The target is DNA polymerase III subunit chi from Comamonadaceae.

Target sequence: MTDIVFHFNATERLTYVCRLLRKAVMTSAQVVVTGSREQLCELDSALWTFSPIDFVPHCDSDADSNLVKKSPVILATSLQELPFSSILLNLSSSIPDGFKQFGRVIEVVSLDEAEKKQARARWKRYSDMGMNMMSHDVGVLCA

Starting minibinder sequence: SERERRERAREIVREVFEEFAREVREKYGVEPTERELRIQFEAFLRYEGNSREILRAYKEVFVANYPKIREVRRRRAAAQ

Predicted structure:
């Protein structure tokens, strides 16, 4: 059974993703992040620059296989042939093929109206598939 | 005791950090500055409490990406 967790109303989506990934790494969680090549390139740059002190250890799925096995965050355009991971973070506007191999899927939704519309469509599709749905209002956490 | 557990966790971080520094010198033929080493030690402290094996895995990712890490840190220092 895969749990689907939506974090909505993130004013800065990419920065919020970086913070989630840092928290996951602090607790030894392993996360696969999927999206378009462009989205993953933007995330890679953000992960190196969002904090002046700490860096989130990460690599692309195309890196050396020994490095991929040791990395807590893996950036991948495809979920095929990846090392085991319990958490998927989806940056794409579509539901990623193979999401059911994960115990948890994290969706992050900004305030952008087009992104909200696409996210509502994904929510409905996940729900129609019988997934366990959860949500968190990021805007409330800003206080 | 809890104090002893915290001291052991910190010592593991120091051990892995020293491995990082040695491996960076060997792999890239560079000497990190005192400031760069201090910042990296603080970065490892964010992961304090994890096992030695987990911290070593993260260390290997940091070593593999050290040229990028150094570039980012030097750009920040220059902008101040």
């Amino acid at each position: 059974m895969t749990d689907i967790v939506f974090h909505f109303n993130a004013t800065e989506r990419l920065t919020y993703v970086c913070r989630l990934l840092r928290k996951a790494v602090m607790t030894s969680a392993q996360v696969v992040v999927t999206g378009s090549r462009e989205q993953l390139c933007e995330l890679d740059s953000a992960l190196w620059t969002f904090s002046p002190i700490d860096f989130v250890p990460h690599c692309d799925s195309d890196a050396d296989s020994n490095l991929v096995k040791k990395s807590p965050v893996i950036l991948a355009t495809s979920l095929q042939e990846l090392p085991f991971s319990s958490i998927l973070l989806n940056l794409s506007s579509s539901i990623p093929d193979g999401f059911k191999q994960f115990g948890r899927v994290i969706e992050v939704v900004s305030l952008d109206e087009a992104e909200k519309k696409q996210a509502r469509a994904r929510w409905k599709r996940y729900s129609d598939m019988g997934m366990n749905m959860m949500s968190h209002d990021v805007g409330v956490l800003c206080a | 005791s809890e104090r002893e557990r915290r001291e052991r966790a910190r010592e593991i971080v120091r051990e892995v950090f020293e491995e990082f520094a040695r491996e960076v010198r060997e792999k890239y033929g560079v000497e990190p500055t005192e400031r760069e080493l201090r910042i990296q030690f603080e970065a490892f402290l964010r992961y304090e409490g994890n096992s030695r094996e987990i911290l070593r895995a993260y260390k290997e990712v940091f070593v593999a990406n050290y040229p990028k890490i150094r570039e980012v840190r030097r750009r920040r220092a220059a902008a101040q």

Every structure and binding effect described here is inferred by computation, not observed in an experiment.

## Round 1: Position 62

The binder's Phe62, in helix 3, rests against the target's Phe55 and Pro57. Is the mutation F62L likely to hurt the interaction?

Yes, it is predicted to hurt, and the starting design remains the incumbent. Leucine reaches Pro57 but loses Phe55, and a new contact between the binder's Ile39 and the target's Ile53 does not compensate. Leucine is hydrophobic too, so the broad aromatic ring is probably what is missed.

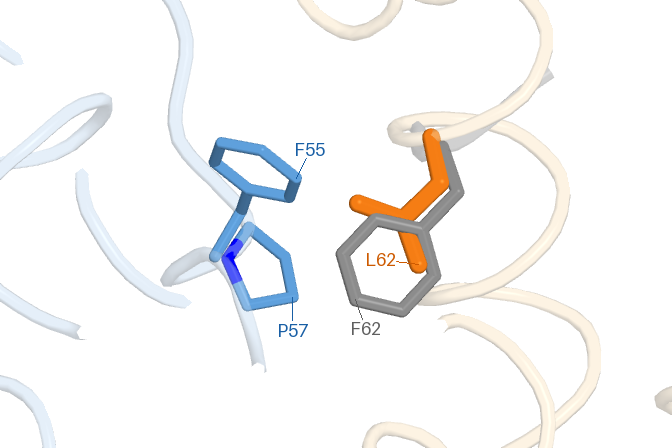
F62L beside the target's Phe55 and Pro57, with the old side chain gray, the new one orange and target residues blue. Throughout, dashed lines are the polar contacts of just the one model drawn; some don't hold up in repeat predictions, and the text doesn't count them.

## Round 2: Positions 43, 54 and 72

In helix 2, the binder's Ala43 touches the target's Asp54. In helix 3, Ile54 grazes the target's Ser28, while Val72 meets its Thr49 and Phe55. A43V, I54Q and V72L together: keep or toss?

Either would do: predicted binding is about the same, so the incumbent stays. Val43 moves to the target's Ile53 and Phe55, Gln54 hydrogen-bonds to Ser28, and Leu72 trades Phe55 for Trp48. Gains and losses may cancel, or each may simply be small.

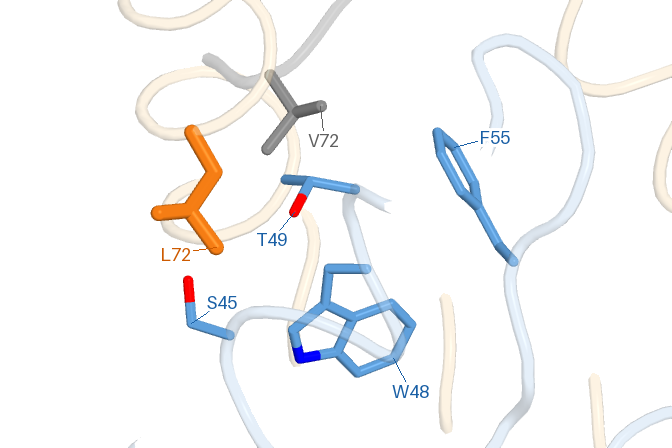
V72L with the target's Trp48, Thr49 and Phe55.

## Round 3: Positions 46, 58 and 62

The binder's Arg46 forms a salt bridge with the target's Asp54. Tyr58 hydrogen-bonds to the backbone of target Val25 and lies against Val25, Pro57 and Pro72, while Phe62 covers Phe55 and Pro57. Would a variant with R46A, Y58N and F62M be preferred over the incumbent?

No, the incumbent is predicted to bind far better. Ala46 cannot make the salt bridge, Asn58 loses Val25, and Met62 loses Phe55. That last loss echoes round 1, but the blame cannot be divided.

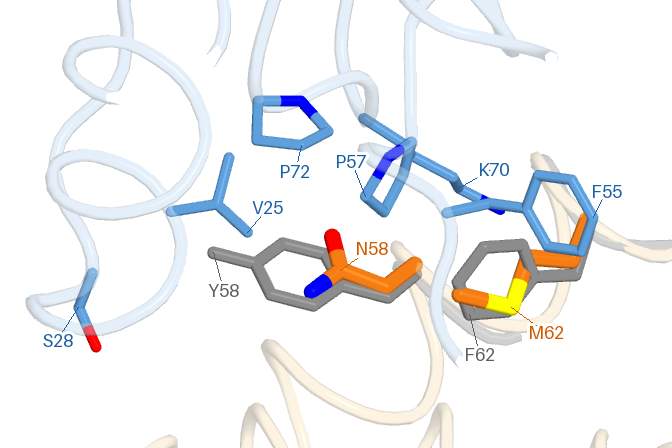
Y58N and F62M near the target's Val25, Phe55, Pro57 and Pro72.

## Round 4: Positions 43, 58 and 65

Consider A43M, Y58D and N65L. The binder's Ala43 touches target Asp54, Tyr58 sits among Val25, Pro57 and Pro72, and Asn65 leans on Trp48. Does the combination raise, lower or preserve binding?

It lowers predicted binding sharply and is dropped. Met43 adds a contact with target Phe55 and Leu65 still meets Trp48, but Asp58 only brushes Pro72. A short, charged side chain plausibly suits this nonpolar patch poorly, though its companions may contribute.

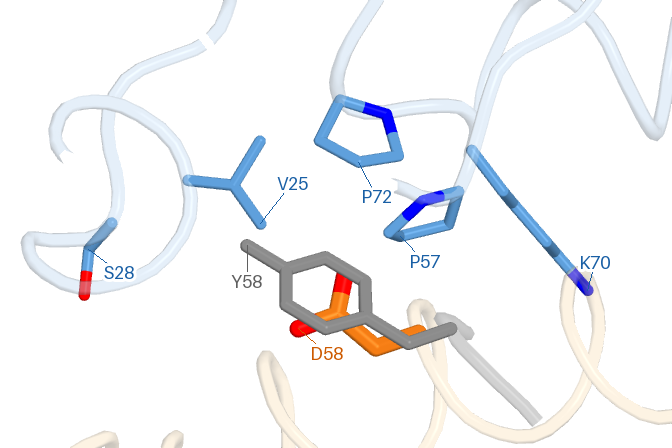
Y58D with the target's Val25, Pro57 and Pro72.

## Round 5: Position 43

The binder's Ala43 offers only a methyl group to the target's Asp54. Does A43M alone make a better binder?

Yes, the prediction improves, and this variant becomes the incumbent. Methionine keeps Asp54 and extends to target Phe55, probably burying more nonpolar surface with its long, flexible side chain. Round 4's decline therefore likely comes from Y58D, N65L or both.

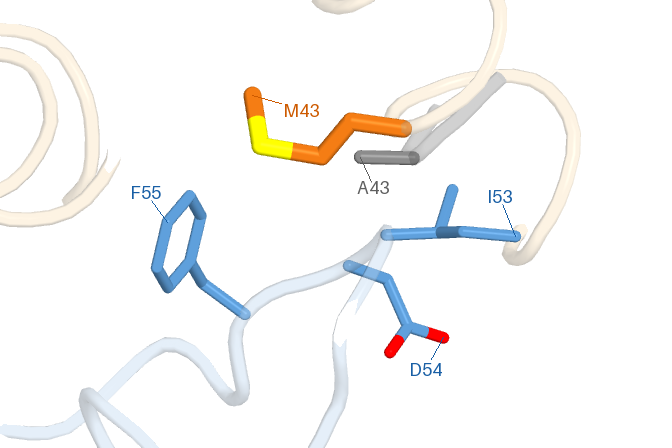
A43M beside the target's Ile53, Asp54 and Phe55.

## Round 6: Positions 43, 54 and 57

The binder's Met43 now touches target Asp54 and Phe55, Ile54 skims Ser28, and Ala57 meets Lys70. Are M43L, I54S and A57Y together likely to hurt the interaction?

No, it probably stays about the same, and the incumbent holds. Leu43 keeps both of methionine's partners, Ser54 makes no lasting contact, and Tyr57 finds only Lys70 despite its bulk. Hydrogen bonding to the target's Val25 backbone passes from the binder's Tyr58 to Asn50. Leucine seems a workable substitute at 43, at least in this company.

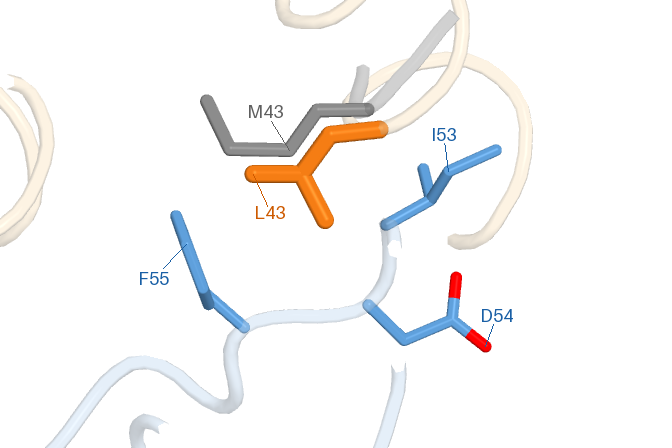
M43L beside the target's Ile53, Asp54 and Phe55.

## Round 7: Positions 39, 50 and 62

The binder's Ile39 is at the edge of target Ile53. Asn50, in the loop between helices 2 and 3, hydrogen-bonds to the target's Met26 backbone and Ser28, and Phe62 lies over Phe55 and Pro57. I39M, N50H and F62D: keep or toss?

Toss; predicted binding is far worse. The binder cannot be placed reliably, so there are no new contacts to read. Aspartate would bring charge to a hydrophobic site, and histidine may not reproduce asparagine's hydrogen bonds, but neither is tested separately.

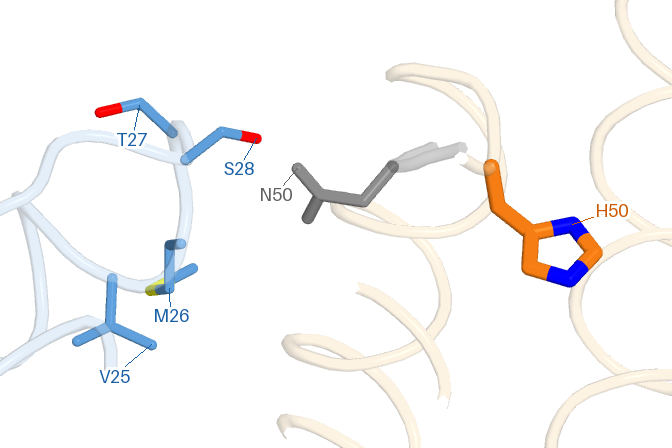
N50H, with the variant laid onto the earlier design's pose, near the target's Val25, Met26 and Ser28.

## Round 8: Positions 39, 54 and 58

The binder's Ile39 and Ile54 only graze target Ile53 and Ser28, respectively, whereas Tyr58 touches Val25, Pro57 and Pro72 and hydrogen-bonds to the Val25 backbone. Would a variant with I39A, I54E and Y58H be preferred?

Yes, it is predicted to bind better, and all three mutations join Met43 in the new incumbent. Ala39 has no steady partner, while Glu54 lies against Ser28 and hydrogen-bonds to it. His58 keeps tyrosine's packing partners, and the binder's Asn50 takes over bonding to the Val25 backbone. The Ser28 contact is a plausible gain, though this round isolates nothing.

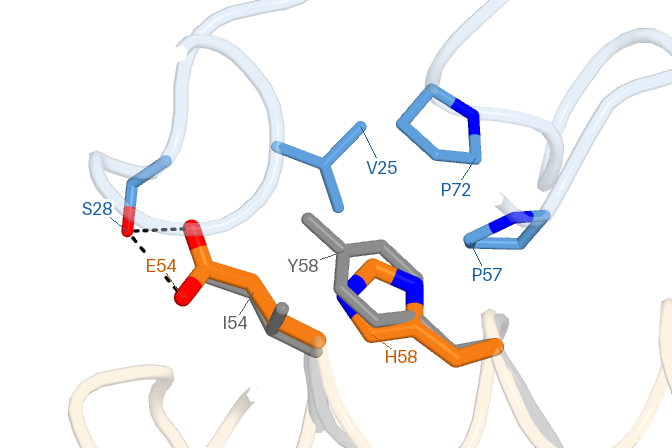
Y58H and I54E with the target's Val25, Ser28, Pro57 and Pro72.

## Round 9: Positions 42, 65 and 72

Consider E42A, N65T and V72L. The binder's Glu42 has no stable target contact, Asn65 rests on Trp48, and Val72 now touches only Phe55. Do these mutations raise, lower or preserve binding?

They lower it greatly in the prediction and are discarded. Ala42 just brushes target Ile53 and Asp54, Thr65 stays on Trp48, and Leu72 leaves Phe55 for Trp48. These modest shifts do not explain so large a drop.

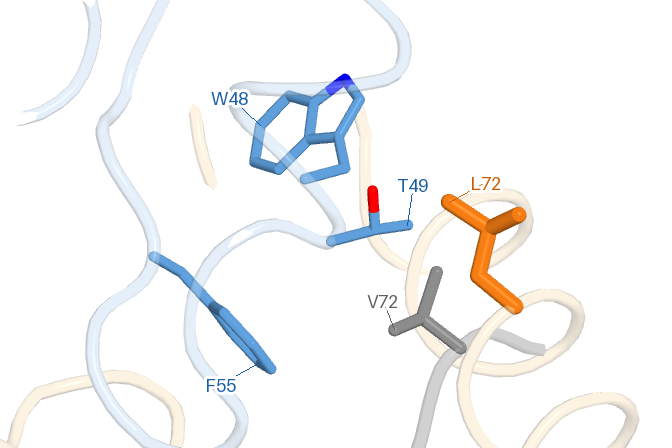
V72L among the target's Trp48, Thr49 and Phe55.

## Round 10: Position 69

The binder's Ile69, in helix 3, touches the target's Trp48 and Phe55. Does I69V make a better binder?

No, it is predicted to be no different, and Ile69 stays. Valine is one carbon smaller but still reaches both rings, so the extra carbon appears dispensable.

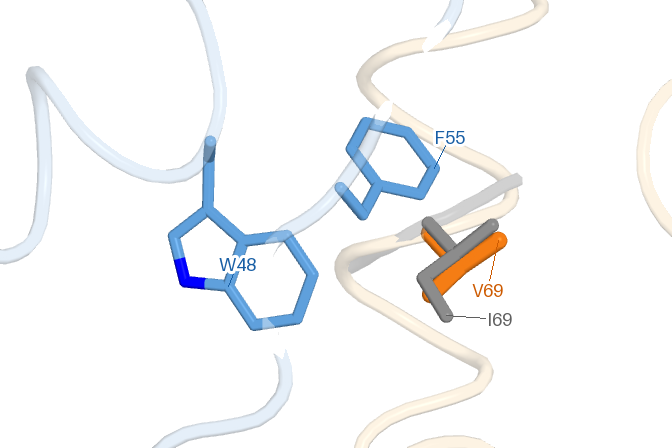
I69V with the target's Trp48 and Phe55.

## Round 11: Position 65

The binder's Asn65 lies against the target's Trp48. Is N65T on its own likely to hurt the interaction?

Yes, it likely hurts a great deal, so Asn65 stays. Threonine still touches Trp48, but the whole binder shifts. Its Tyr66 and Pro67 come onto Trp48, while Met43 loses target Asp54, Glu54 loses its packing against Ser28, and Phe62 loses Pro57. Threonine branches close to the backbone and may disturb how helix 3 sits. This mutation could account for round 9.

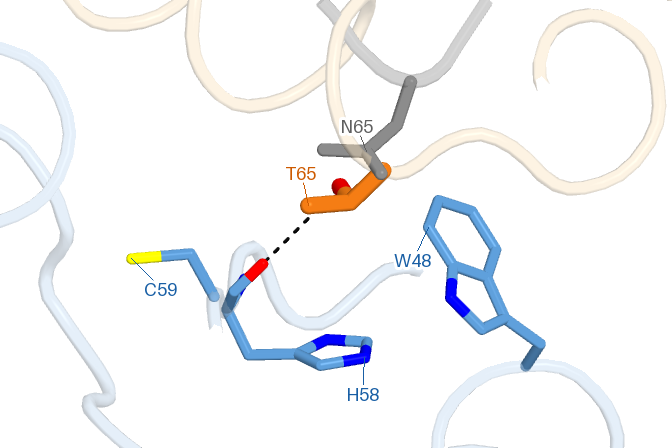
N65T near the target's Trp48, His58 and Cys59.

## Round 12: Position 68

The binder's Lys68 also rests on the target's Trp48. K68R: keep or toss?

Either; predicted binding is essentially unaffected, and the incumbent keeps lysine. Arginine retains Trp48 and adds a salt bridge to target Asp44, while the binder's Glu54 loses its packing against Ser28. A surface salt bridge competes with water, which may be why this one brings no net gain.

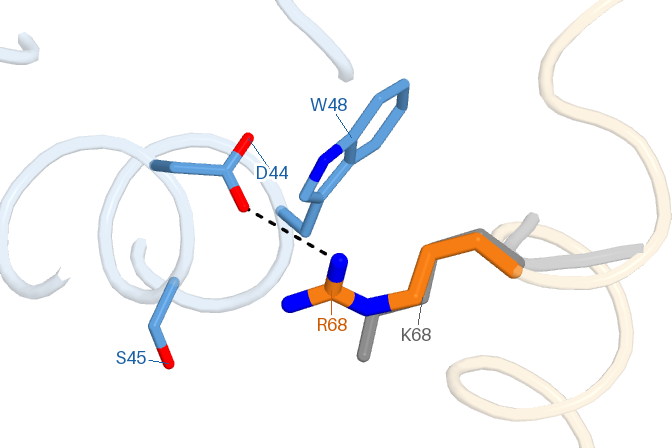
K68R with the target's Asp44, Ser45 and Trp48.

## Round 13: Positions 47, 68 and 69

The binder's Tyr47, in helix 2, lies against target Val25 and Met26 and hydrogen-bonds to the Phe55 backbone. Lys68 touches Trp48, and Ile69 touches Trp48 and Phe55. Would a variant with Y47M, K68G and I69V be preferred?

No, the incumbent is predicted to bind far better, and the variant yields no trustworthy complex. Since I69V alone is tolerated, suspicion falls on the others. Methionine lacks tyrosine's ring and hydroxyl, while glycine removes a side chain from Trp48 and tends to loosen helices.

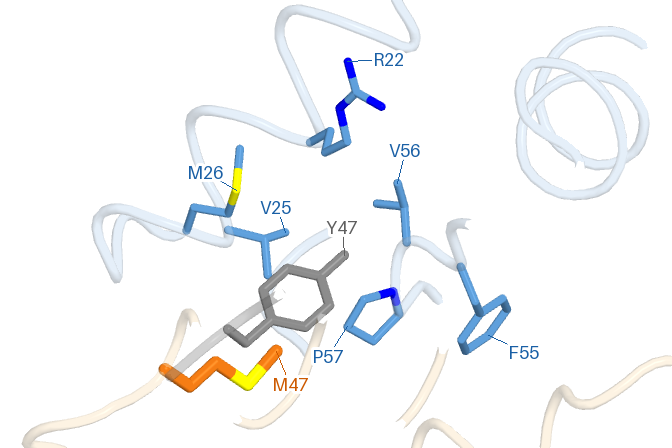
Y47M near the target's Val25, Met26 and Phe55.

## Round 14: Position 54

Consider E54G. The binder's Glu54 lies against the target's Ser28 and hydrogen-bonds to it. Does the mutation raise, lower or preserve binding?

It lowers predicted binding, so glutamate stays. Glycine makes no steady contact. The lost Ser28 interaction likely matters, although added flexibility in helix 3 could contribute too.

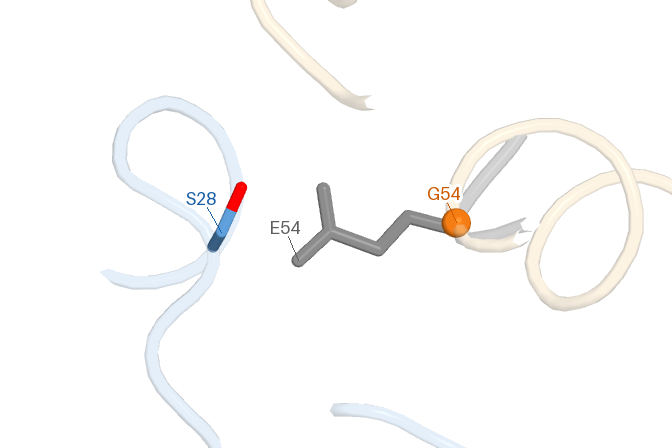
E54G beside the target's Ser28.

## Round 15: Position 58

The binder's His58 sits against the target's Val25, Pro57 and Pro72. Does H58Q make a better binder?

No, it is modelled as about the same, and His58 remains. Glutamine keeps only Pro57, so a ring here appears optional in this design. That also cautions against blaming rounds 3 and 4 simply on lost packing at position 58.

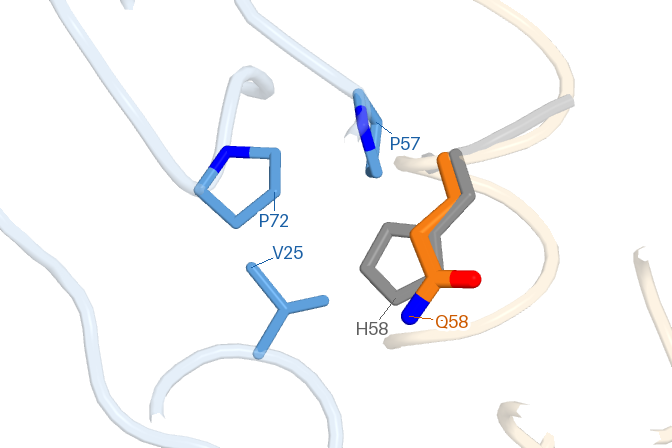
H58Q with the target's Val25, Pro57 and Pro72.

## Round 16: Positions 43, 62 and 69

The binder's Met43, Phe62 and Ile69 all touch target Phe55, and they also meet Asp54, Pro57 and Trp48, respectively. Are M43S, F62H and I69T together likely to hurt the interaction?

Yes, severely by prediction, and the variant is dropped. Ser43 exchanges packing against Phe55 for a hydrogen bond to its backbone, while His62 and Thr69 keep their partners. Most contacts survive, but all three side chains are now polar. They probably pay more to shed water and gain less from covering this hydrophobic surface.

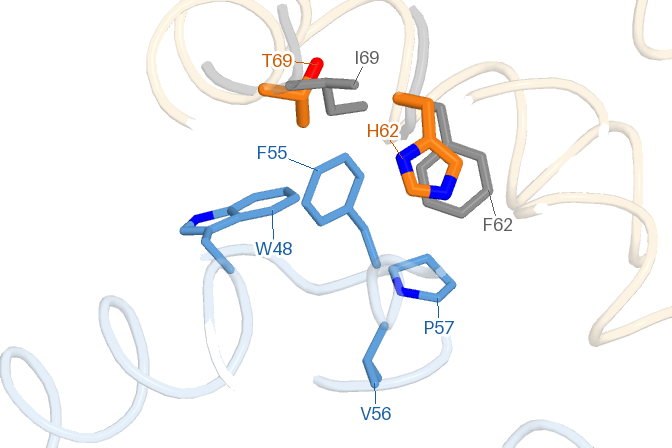
F62H and I69T with the target's Trp48, Phe55 and Pro57.

## Round 17: Position 57

The binder's Ala57 sits within helix 3, against the target's Lys70. A57P: keep or toss?

Toss; predicted binding worsens greatly, and no dependable binding arrangement emerges. Round 6 accommodates tyrosine here, so size is an unlikely cause. Proline lacks the backbone hydrogen a helix needs, and it probably distorts the helix that carries much of the interface.

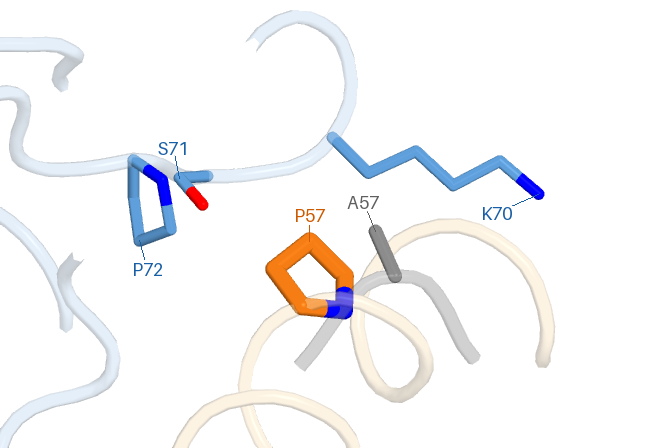
A57P, with the variant laid onto the earlier design's pose, near the target's Lys70, Ser71 and Pro72.

## Round 18: Position 54

The binder's Glu54 both touches and hydrogen-bonds to the target's Ser28. Would the E54D variant be preferred over the incumbent?

No, neither is predicted to bind better, and Glu54 stays. The shorter aspartate gives up the packing but keeps the hydrogen bond. Set beside round 14, this suggests that the bond matters more than side-chain length.

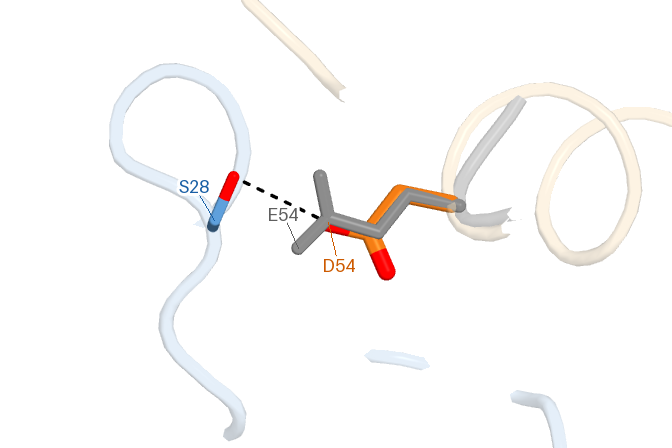
E54D beside the target's Ser28.

## Round 19: Positions 50, 61 and 76

Consider N50V, V61Y and R76V. The binder's Asn50 hydrogen-bonds to target Ser28 and the backbone of Val25 and Met26. Val61 nestles among the target's Pro57, His58, Leu67 and Ser71, and Arg76 bonds to the backbone of Ser51 and Pro52. Do these mutations raise, lower or preserve binding?

They lower predicted binding drastically, leaving the binder's placement uncertain, and are discarded. Valine side chains cannot hydrogen-bond at 50 or 76, and tyrosine may overfill the space at 61. Any of these could be responsible.

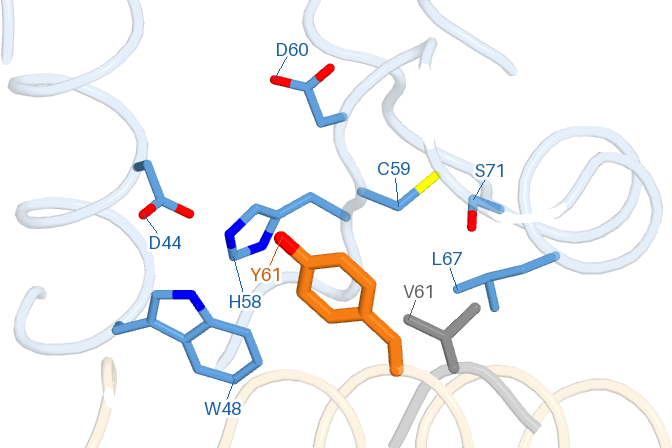
V61Y near the target's Trp48, His58, Leu67 and Ser71.

## What the target wants

The best design overall is the incumbent from round 8, carrying I39A, A43M, I54E and Y58H. Its interface is modelled with confidence, and it is predicted to bind better than the start.

Final sequence: SERERRERAREIVREVFEEFAREVREKYGVEPTERELRAQFEMFLRYEGNSREELRAHKEVFVANYPKIREVRRRRAAAQ

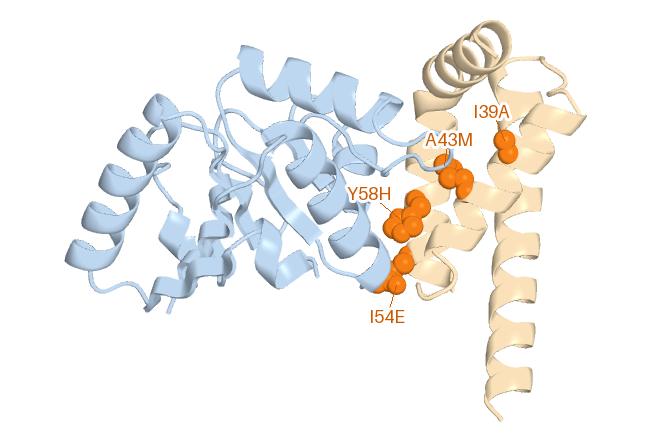
The whole final complex, with the target pale blue, the binder pale orange and the side chains that differ from the start as orange spheres.

Above all, the predictions favor hydrophobic cover for the target's Phe55 and neighboring Trp48 and Pro57. On the binder, that means phenylalanine at 62, methionine or possibly leucine at 43, and isoleucine or valine at 69. Against Trp48, they favor asparagine over threonine at 65 and accept lysine or arginine at 68.

Around that core, they favor glutamate or aspartate at binder position 54 to bond with target Ser28, and accept histidine or glutamine at 58. The binder's Arg46 and Glu60 pair with target Asp54 and Lys70, its Tyr47, Asn50 and Arg76 bond to the target's backbone, and its Val61 fills a small hollow. These look worth keeping, though none is tested alone.

The predictions argue against polar residues around target Phe55, proline or glycine within the binding stretch of helix 3, and trusting a contact list by itself: an added salt bridge may gain nothing, and a residue can keep its own partner while displacing the rest of the binder.